# Side-chain substitutions in a nanobody directed at SpoVG

The target is septation protein SpoVG from Ruminococcus gnavus: MNQEIRKEIIKDLELPEIVVQSMSLFPVQPKKTVSIVGIATVEVCGLTIKGVTVKQGQDGLFCNLPQYYSEKDGYRDVVRPTSKRIREAISEAVLQEYKVQKNRRWKT

The starting binder is a nanobody (VHH): QVQLQESGGGLVQAGGSLRLSCAASGSNFEDDPVGWYRQAPGKQREFVAISYDVFTDFAGSVKGRFTISRDNAKNTVYLQMNSLEPEDTAVYYCNVPNSDLFYWGQGTQVTVSA

Residues are numbered sequentially along each chain, not by an antibody convention. All structures and binding outcomes here are computed predictions rather than measurements.

The site on the target combines several kinds of surface. Its strands carry the hydrophobic Leu25, Phe26, Ile36 and Ile39, along with Ser24, Lys50, Gly51, Thr53 and Tyr75. A loop contributes Pro27, Gln29, Pro30, Lys31 and Lys32, and helical residues add Gln101, Arg104 and Arg105.

The starting nanobody has no reliably predicted position on the target. Each design below is made from the best design so far and compared with it.

## Design 1: Y52M + F55D

Together, Y52M and F55D have a negative predicted effect. They remove two aromatic rings from the binder's CDR2, substituting a flexible methionine and a small, charged aspartate. The binder's placement is uncertain both before and after, so no particular contact can be blamed.

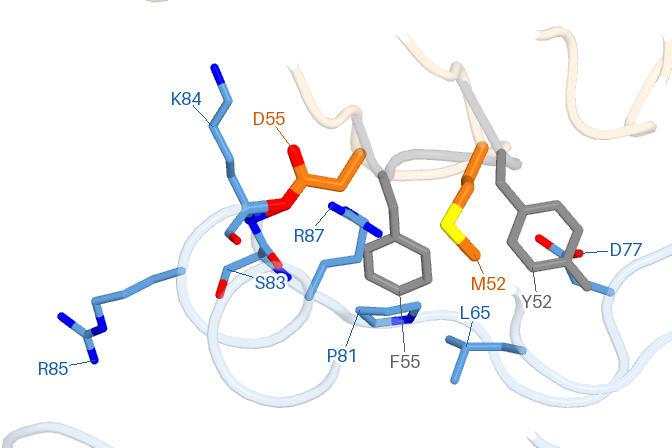
Y52M + F55D, with the old binder laid onto the new pose, showing old side chains in gray, new ones in orange and target residues, including Asp77, Lys84, Arg85 and Arg87, in blue. The close-ups each come from a single predicted structure, whose polar contacts are dashed; the text goes by what most predictions agree on, which may be fewer bonds.

## Design 2: Y52F

The predicted effect of Y52F alone is also negative. This CDR2 substitution keeps the ring and removes only its hydroxyl group. Without a dependable pose for either version, we cannot tell whether that hydroxyl has a partner on the target.

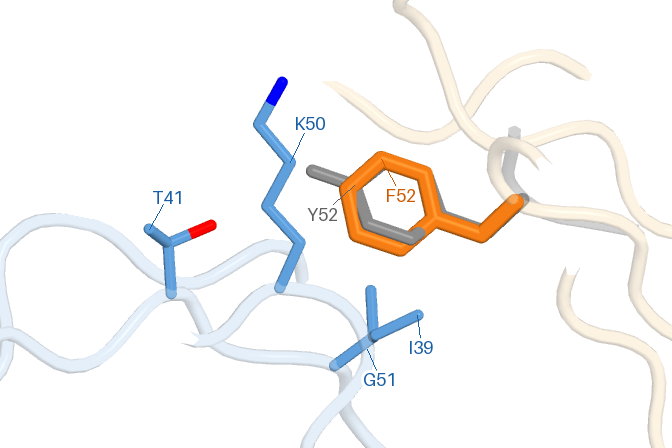
Y52F, shown with target residues Ile39, Thr41, Lys50 and Gly51.

## Design 3: F55Y + F102N

Pairing F55Y with F102N gives a negative predicted effect. The first adds a hydroxyl to a CDR2 ring, and the second exchanges a CDR3 ring for a small polar amide. The binder still finds no settled position, which leaves the result unexplained.

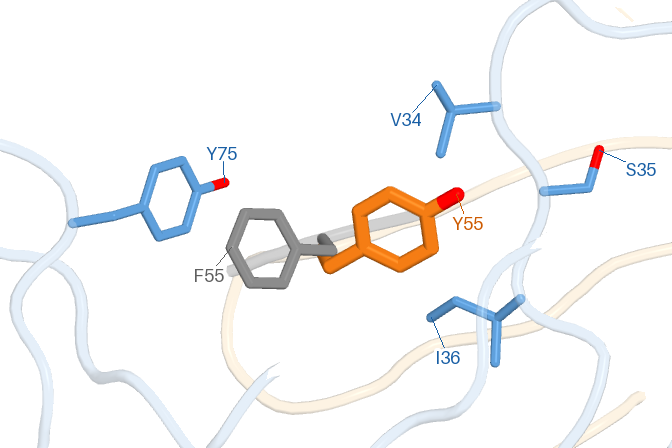
F55Y, with the old binder laid onto the new pose, beside target residues Val34, Ser35, Ile36 and Tyr75.

## Design 4: F55Y + L101R

For F55Y combined with L101R, the predicted effect is negative. Here the CDR2 tyrosine accompanies a long, positively charged side chain in place of a CDR3 leucine. Again there are no trustworthy contacts to compare, and the two substitutions cannot be judged separately.

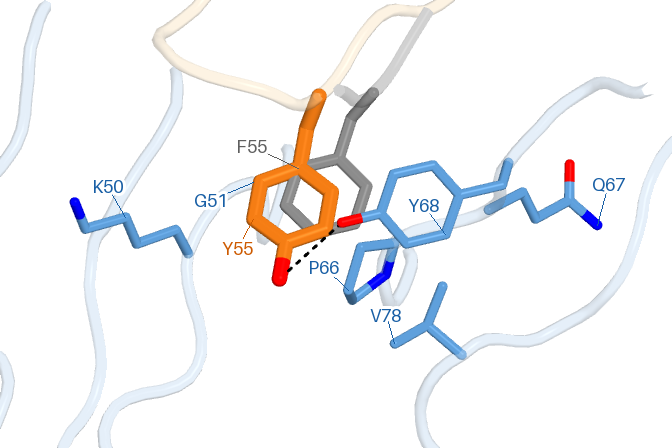
F55Y, shown with target residues Lys50, Gly51, Pro66, Gln67, Tyr68 and Val78.

## Design 5: F58Y + D100S

F58Y and D100S are jointly negative in their predicted effect. A CDR2 ring gains a hydroxyl while CDR3 loses a negative charge, but the pose remains too uncertain to suggest a cause. The starting nanobody is still the best design so far.

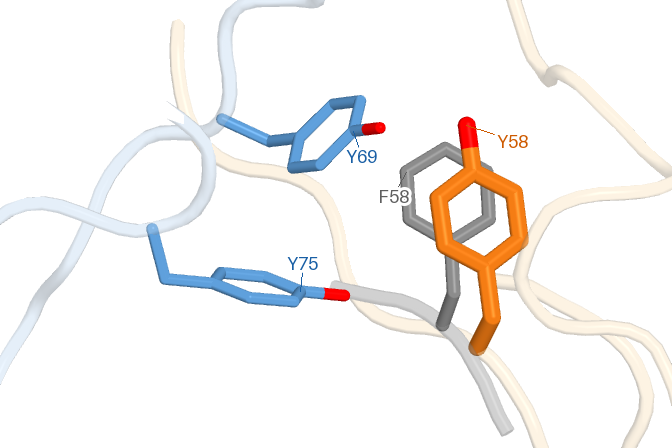
F58Y, shown with target residues Tyr69 and Tyr75.

## Design 6: L101R + F102N

Bringing L101R and F102N together has a positive predicted effect. With these two hydrophobic CDR3 residues made polar, the binder takes up a credible pose. Its Asn102 hydrogen-bonds to the backbone of target Leu25 and to target Arg105, while its Arg101 only grazes Arg105.

An asparagine amide can both donate and accept hydrogen bonds, which plausibly suits a spot offering backbone groups and an arginine. Neither substitution has been tested alone, however, and each appeared earlier in an unfavorable pairing with F55Y. The credit belongs to the pair, and both are carried forward.

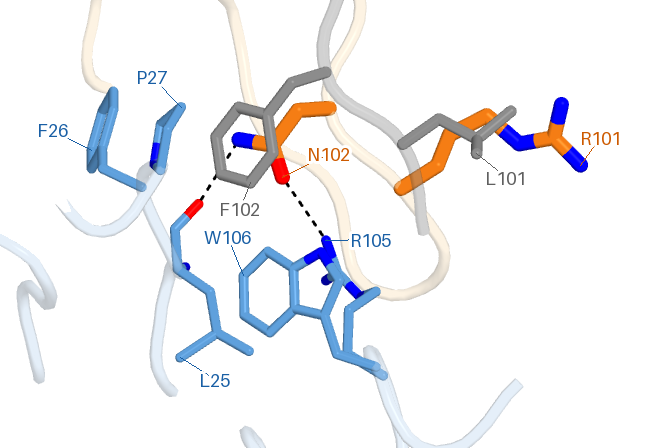
L101R + F102N, shown with target residues Leu25, Phe26, Pro27, Arg105 and Trp106.

## Design 7: P33V + R101T

The predicted effect of P33V with R101T is strongly negative. Beforehand, Pro33 in the binder's CDR1 rests against target Phe26 and Ile39, and binder Arg101 has only its marginal contact with target Arg105. Afterward, the pose is no longer reliable.

Valine is hydrophobic too, but it lacks the ring with which proline restrains the backbone. A change in CDR1 shape could therefore be responsible, although a contribution from the CDR3 threonine cannot be excluded.

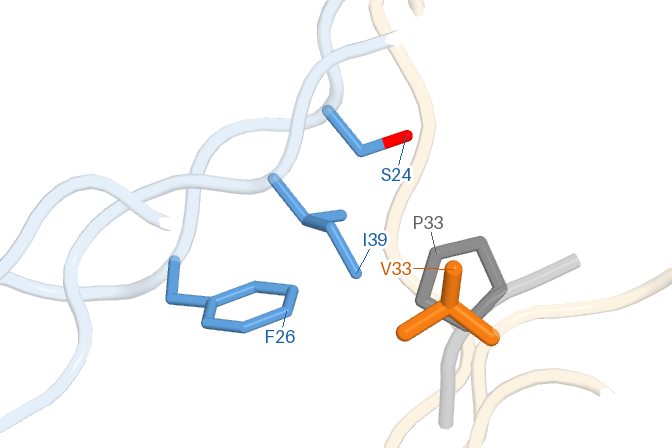
P33V, shown with target residues Ser24, Phe26 and Ile39.

## Design 8: G35N + F55Q

G35N plus F55Q produces a large negative predicted effect. In the best design so far, Gly35 of the binder's CDR1 lies just within reach of target Phe26, and Phe55 of CDR2 packs against target Gly51, Pro66, Gln67 and Val78. With the two amides in place, the binder loses its defined position.

Asparagine may crowd a space that glycine leaves open, and glutamine cannot supply the broad nonpolar face of a ring. Either change could account for the loss.

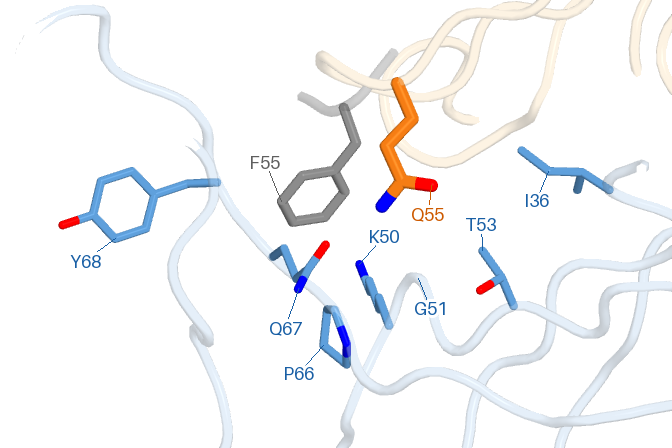
F55Q, shown with target residues including Lys50, Gly51, Pro66 and Gln67.

## Design 9: P97T + D100Y

Substituting P97T and D100Y in CDR3 has a sharply negative predicted effect. Binder Pro97 originally sits against target Ser24 and Phe26, and binder Asp100 brushes target Arg105. The new design cannot be placed with confidence.

Threonine gives up proline's rigidity and some of its nonpolar surface. Tyrosine adds bulk and removes a negative charge near an arginine. Both are plausible costs, and this comparison does not separate them.

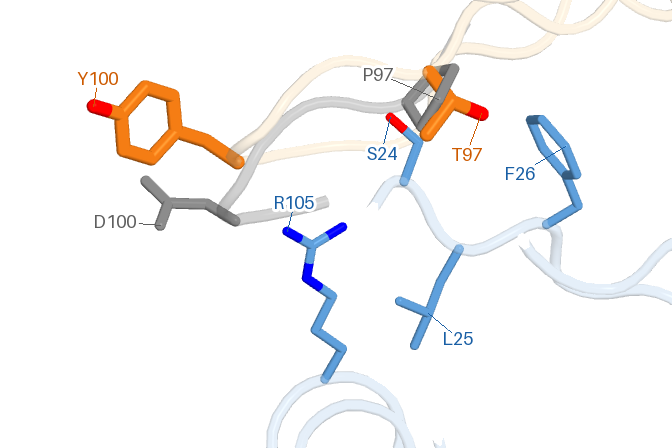
P97T + D100Y, shown with target residues Ser24, Leu25, Phe26 and Arg105.

## Design 10: I50G + D53L

With I50G and D53L, both in CDR2, the predicted effect is strongly negative. Binder Ile50 had spanned target Phe26, Ile36 and Ile39, while binder Asp53 had made slight contact with target Lys50. No dependable pose survives the change.

Glycine has no side chain to cover that hydrophobic patch, so lost packing is a likely contributor. Leucine may add to the cost by removing an acidic group from the neighborhood of the lysine.

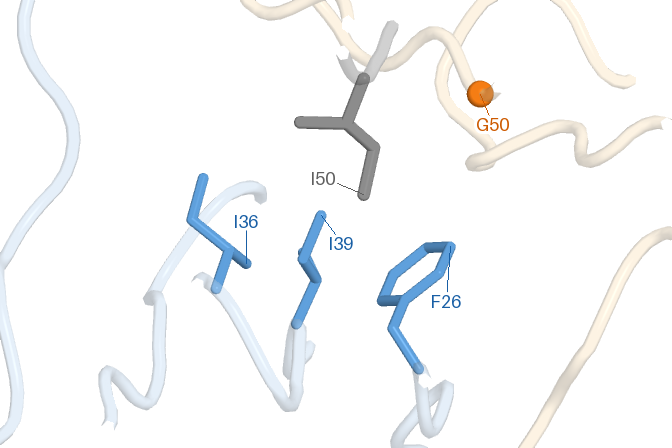
I50G, shown with target residues Phe26, Ile36 and Ile39.

## Design 11: P97I + N102Q

A large negative predicted effect follows from P97I and N102Q. The previous arrangement has binder Pro97 against target Ser24 and Phe26, and binder Asn102 hydrogen-bonded to the target's Leu25 backbone and Arg105. After the substitutions, the whole placement becomes uncertain.

Glutamine keeps the amide but holds it one carbon farther out, which may spoil its geometry. Both polar and hydrophobic replacements of Pro97 have now accompanied a lost pose. This hints that proline's shape matters, though each replacement came with a second substitution.

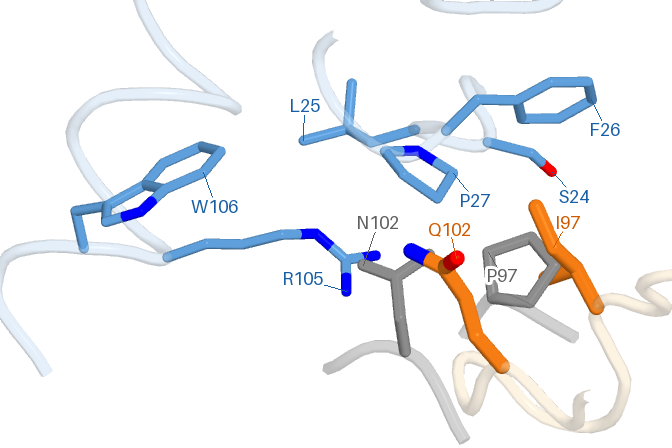
P97I + N102Q, shown with target residues including Ser24, Leu25, Phe26 and Arg105.

## Design 12: D57F

On its own, D57F has a positive predicted effect. Asp57 in the binder's CDR2 had lain against target Ile36 and formed a salt bridge with target Lys55. Phenylalanine gives up the salt bridge and packs against target Ile36, Ile39 and Thr53.

The surroundings adjust as well. Binder framework residue Lys63 gains contact with target Tyr69. Binder Pro33 and Ile50 lose their packing on target Ile39, and binder Tyr37 loses its packing on target Phe26.

Because this is a single substitution, the gain can be assigned to it. The likely lesson is that covering hydrophobic strand residues is worth more here than an ion pair, which must compete with water. Phe57 is carried forward.

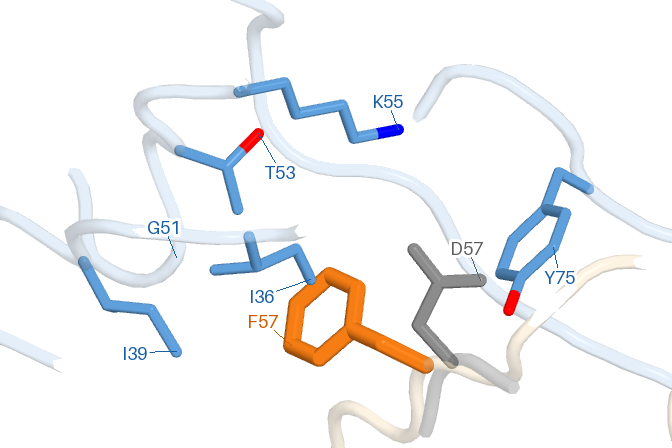
D57F, shown with target residues including Ile36, Ile39, Thr53 and Lys55.

## Design 13: F58L + N102T

The combination of F58L and N102T is negative in its predicted effect. In the binder's CDR2, Leu58 preserves both the packing on target Tyr69 and the backbone hydrogen bond to target Tyr75. In CDR3, Asn102 is by now only loosely in contact with target Leu25, Phe26, Pro27 and Arg105. Thr102 is similarly loose, near target Pro27, Arg105 and Trp106.

Elsewhere, binder Lys63 parts from target Tyr69, and binder Pro97 from target Ser24. These small losses may add up to a poorer fit, but they do not identify which substitution is responsible.

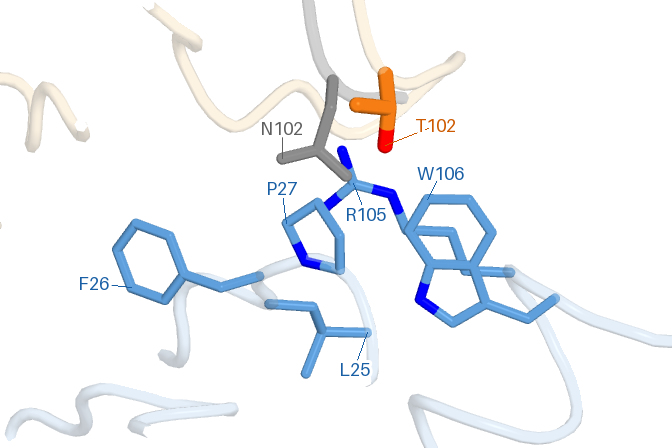
N102T, shown with target residues Leu25, Phe26, Pro27, Arg105 and Trp106.

## Design 14: Y52G + F55Y

Y52G together with F55Y yields a positive predicted effect. Binder Tyr52 had packed on target Ile39, whereas Gly52 makes no lasting contact. The ring at binder position 55 changes partners, from target Lys50, Gly51, Pro66 and Gln67 as phenylalanine to Ile39 and Gly51 as tyrosine.

Other CDR2 residues engage too. Binder Ile50 regains target Ile39, binder Asp53 forms a salt bridge with target Lys50, and binder Val54 packs against the same lysine. In exchange, binder Gln44 leaves target Pro30, and binder Phe58 loses its packing on target Tyr69 and its backbone hydrogen bond to target Tyr75.

One reading is that glycine provides room and flexibility for CDR2 to reseat, with Tyr55 taking over at target Ile39. F55Y was part of two unfavorable earlier designs, so its value may depend on context. Neither substitution is isolated here, and both are kept.

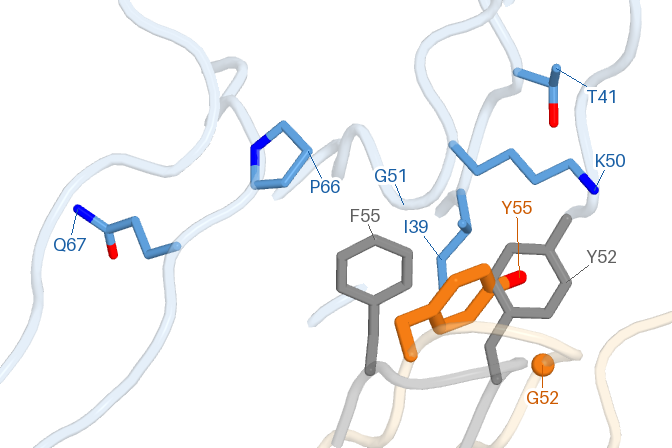
Y52G + F55Y, shown with target residues including Ile39, Lys50, Gly51, Pro66 and Gln67.

## Design 15: Y55T

The single substitution Y55T has a strongly negative predicted effect. Where binder Tyr55 covered target Ile39 and Gly51, threonine makes only glancing contact with target Gln67. Binder Ile50 also loses its packing on target Ile39.

Threonine retains a hydroxyl but lacks the ring and its reach. A glycine in the target leaves a flat surface on which an aromatic ring can lie, so the ring is probably what matters. The earlier unfavorable designs with aspartate or glutamine at this position are consistent with that view.

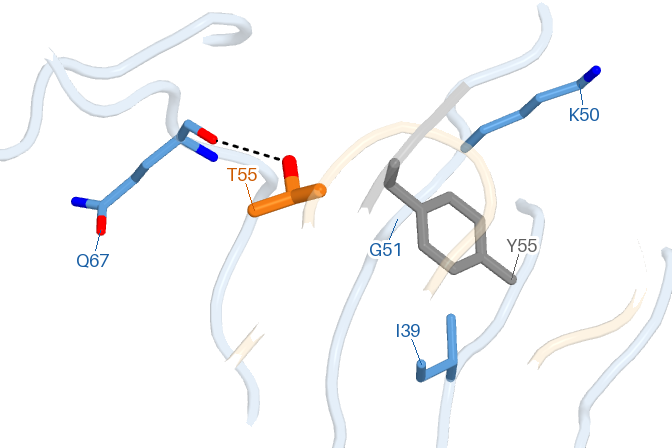
Y55T, shown with target residues Ile39, Lys50, Gly51 and Gln67.

## Design 16: D53E + S99K

The predicted effect of D53E with S99K is essentially neutral. Glutamate in the binder's CDR2 maintains the salt bridge with target Lys50, suggesting that this flexible partner tolerates a longer acid. In CDR3, the backbone hydrogen bond from binder Ser99 to target Arg104 gives way to a faint contact between Lys99 and target Arg105.

Neither that loss nor the added positive charge shows up as a net cost. The best design so far is unchanged.

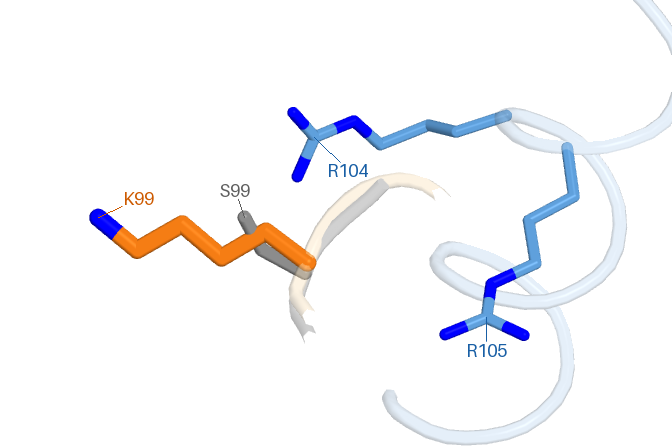
S99K, shown with target residues Arg104 and Arg105.

## Design 17: T56F + N98G

T56F and N98G make little predicted difference. Position 56 in the binder's CDR2 has no persistent target contact as either threonine or phenylalanine. Position 98 in CDR3 bonds to target Arg105 through its backbone, which glycine can still do.

Binder Asp31 gains a salt bridge with target Lys50, binder Tyr55 packs on that lysine, and binder Tyr37 returns to target Phe26. Additional contacts evidently need not improve the prediction, and the substitutions are not retained.

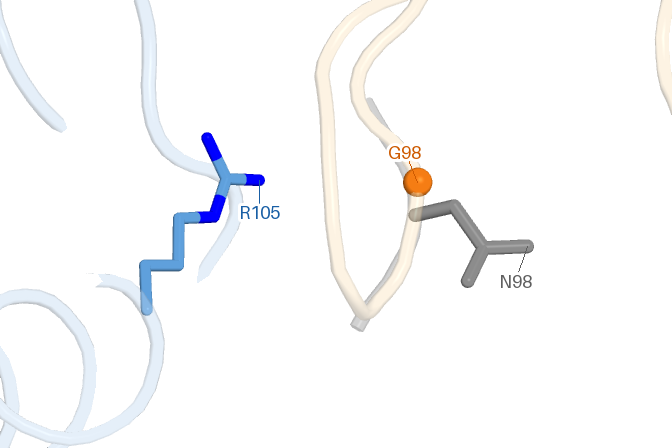
N98G, shown with target residue Arg105.

## Design 18: D53E + N98G

Combining D53E with N98G leaves the predicted outcome about the same. Binder Glu53 keeps the salt bridge to target Lys50, and binder Gly98 keeps the backbone hydrogen bond to target Arg105. Binder Gln44 regains contact with target Pro30, without an evident benefit. Both substitutions preserve the group that makes the interaction, which probably explains why they are tolerated. Neither is carried forward.

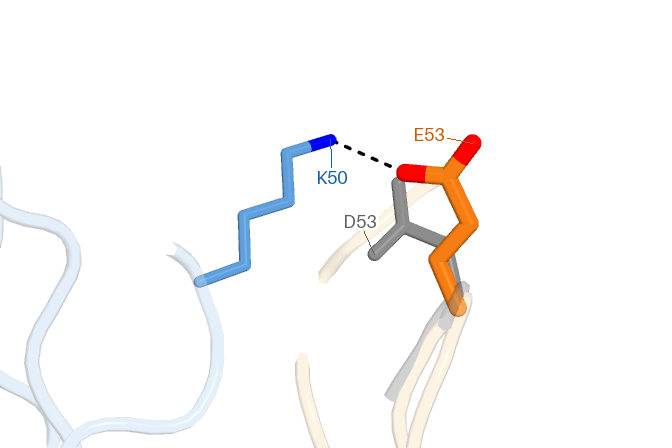
D53E, shown with target residue Lys50.

## Y52G + F55Y + D57F + L101R + F102N

The best design overall is design 14, which carries these five substitutions: QVQLQESGGGLVQAGGSLRLSCAASGSNFEDDPVGWYRQAPGKQREFVAISGDVYTFFAGSVKGRFTISRDNAKNTVYLQMNSLEPEDTAVYYCNVPNSDRNYWGQGTQVTVSA

Its predicted binding is far better than that of the starting nanobody, although the modelled interface is only moderately certain.

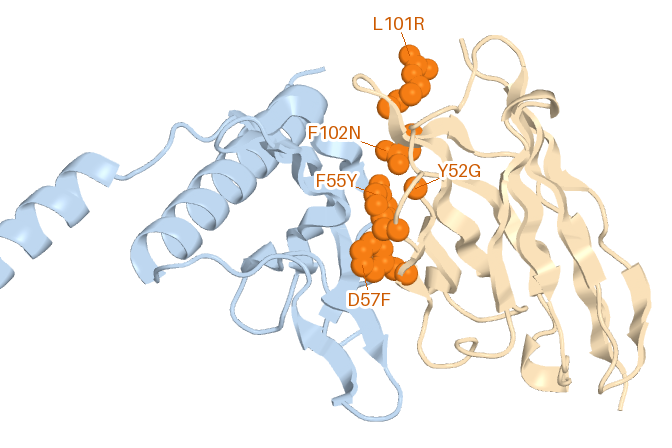
The whole final complex, with the target in pale blue, the binder in pale orange and the side chains that differ from the start as orange spheres.

## What the predictions favor against SpoVG

The predictions favor hydrophobic cover for the target's strands. Binder Ile50 lies on target Phe26, Ile36 and Ile39, while binder Pro33 and Pro97 meet target Ser24 and Phe26. The clearest evidence, from single substitutions, supports aromatic rings at binder position 57, over target Ile36, Ile39 and Thr53, and at position 55, over target Ile39 and Gly51. Glycine at binder position 52 is favored in combination with Tyr55.

Around this core, the models favor polar partners. Either aspartate or glutamate at binder position 53 pairs with target Lys50. Binder Asn102, introduced with Arg101, hydrogen-bonds to the target's Leu25 backbone and Arg105. Binder positions 98 and 99 reach target Arg105 and Arg104 through their backbones and appear less demanding about side chains.

The binder's framework also contributes, though these positions were not varied. Its Tyr37 and Trp104 pack on target Pro27, its Phe47 and Gln44 meet target Gln29 and Lys31, its Glu46 pairs with target Lys32, and its Lys63 hydrogen-bonds to target Tyr75.

The predictions argue most directly against a small polar residue at binder position 55 or an aspartate at 57. With less certainty, since the changes came in pairs, they also discourage replacing the binder's Pro33, Pro97 or Asn102, enlarging its Gly35, or removing the side chain of its Ile50.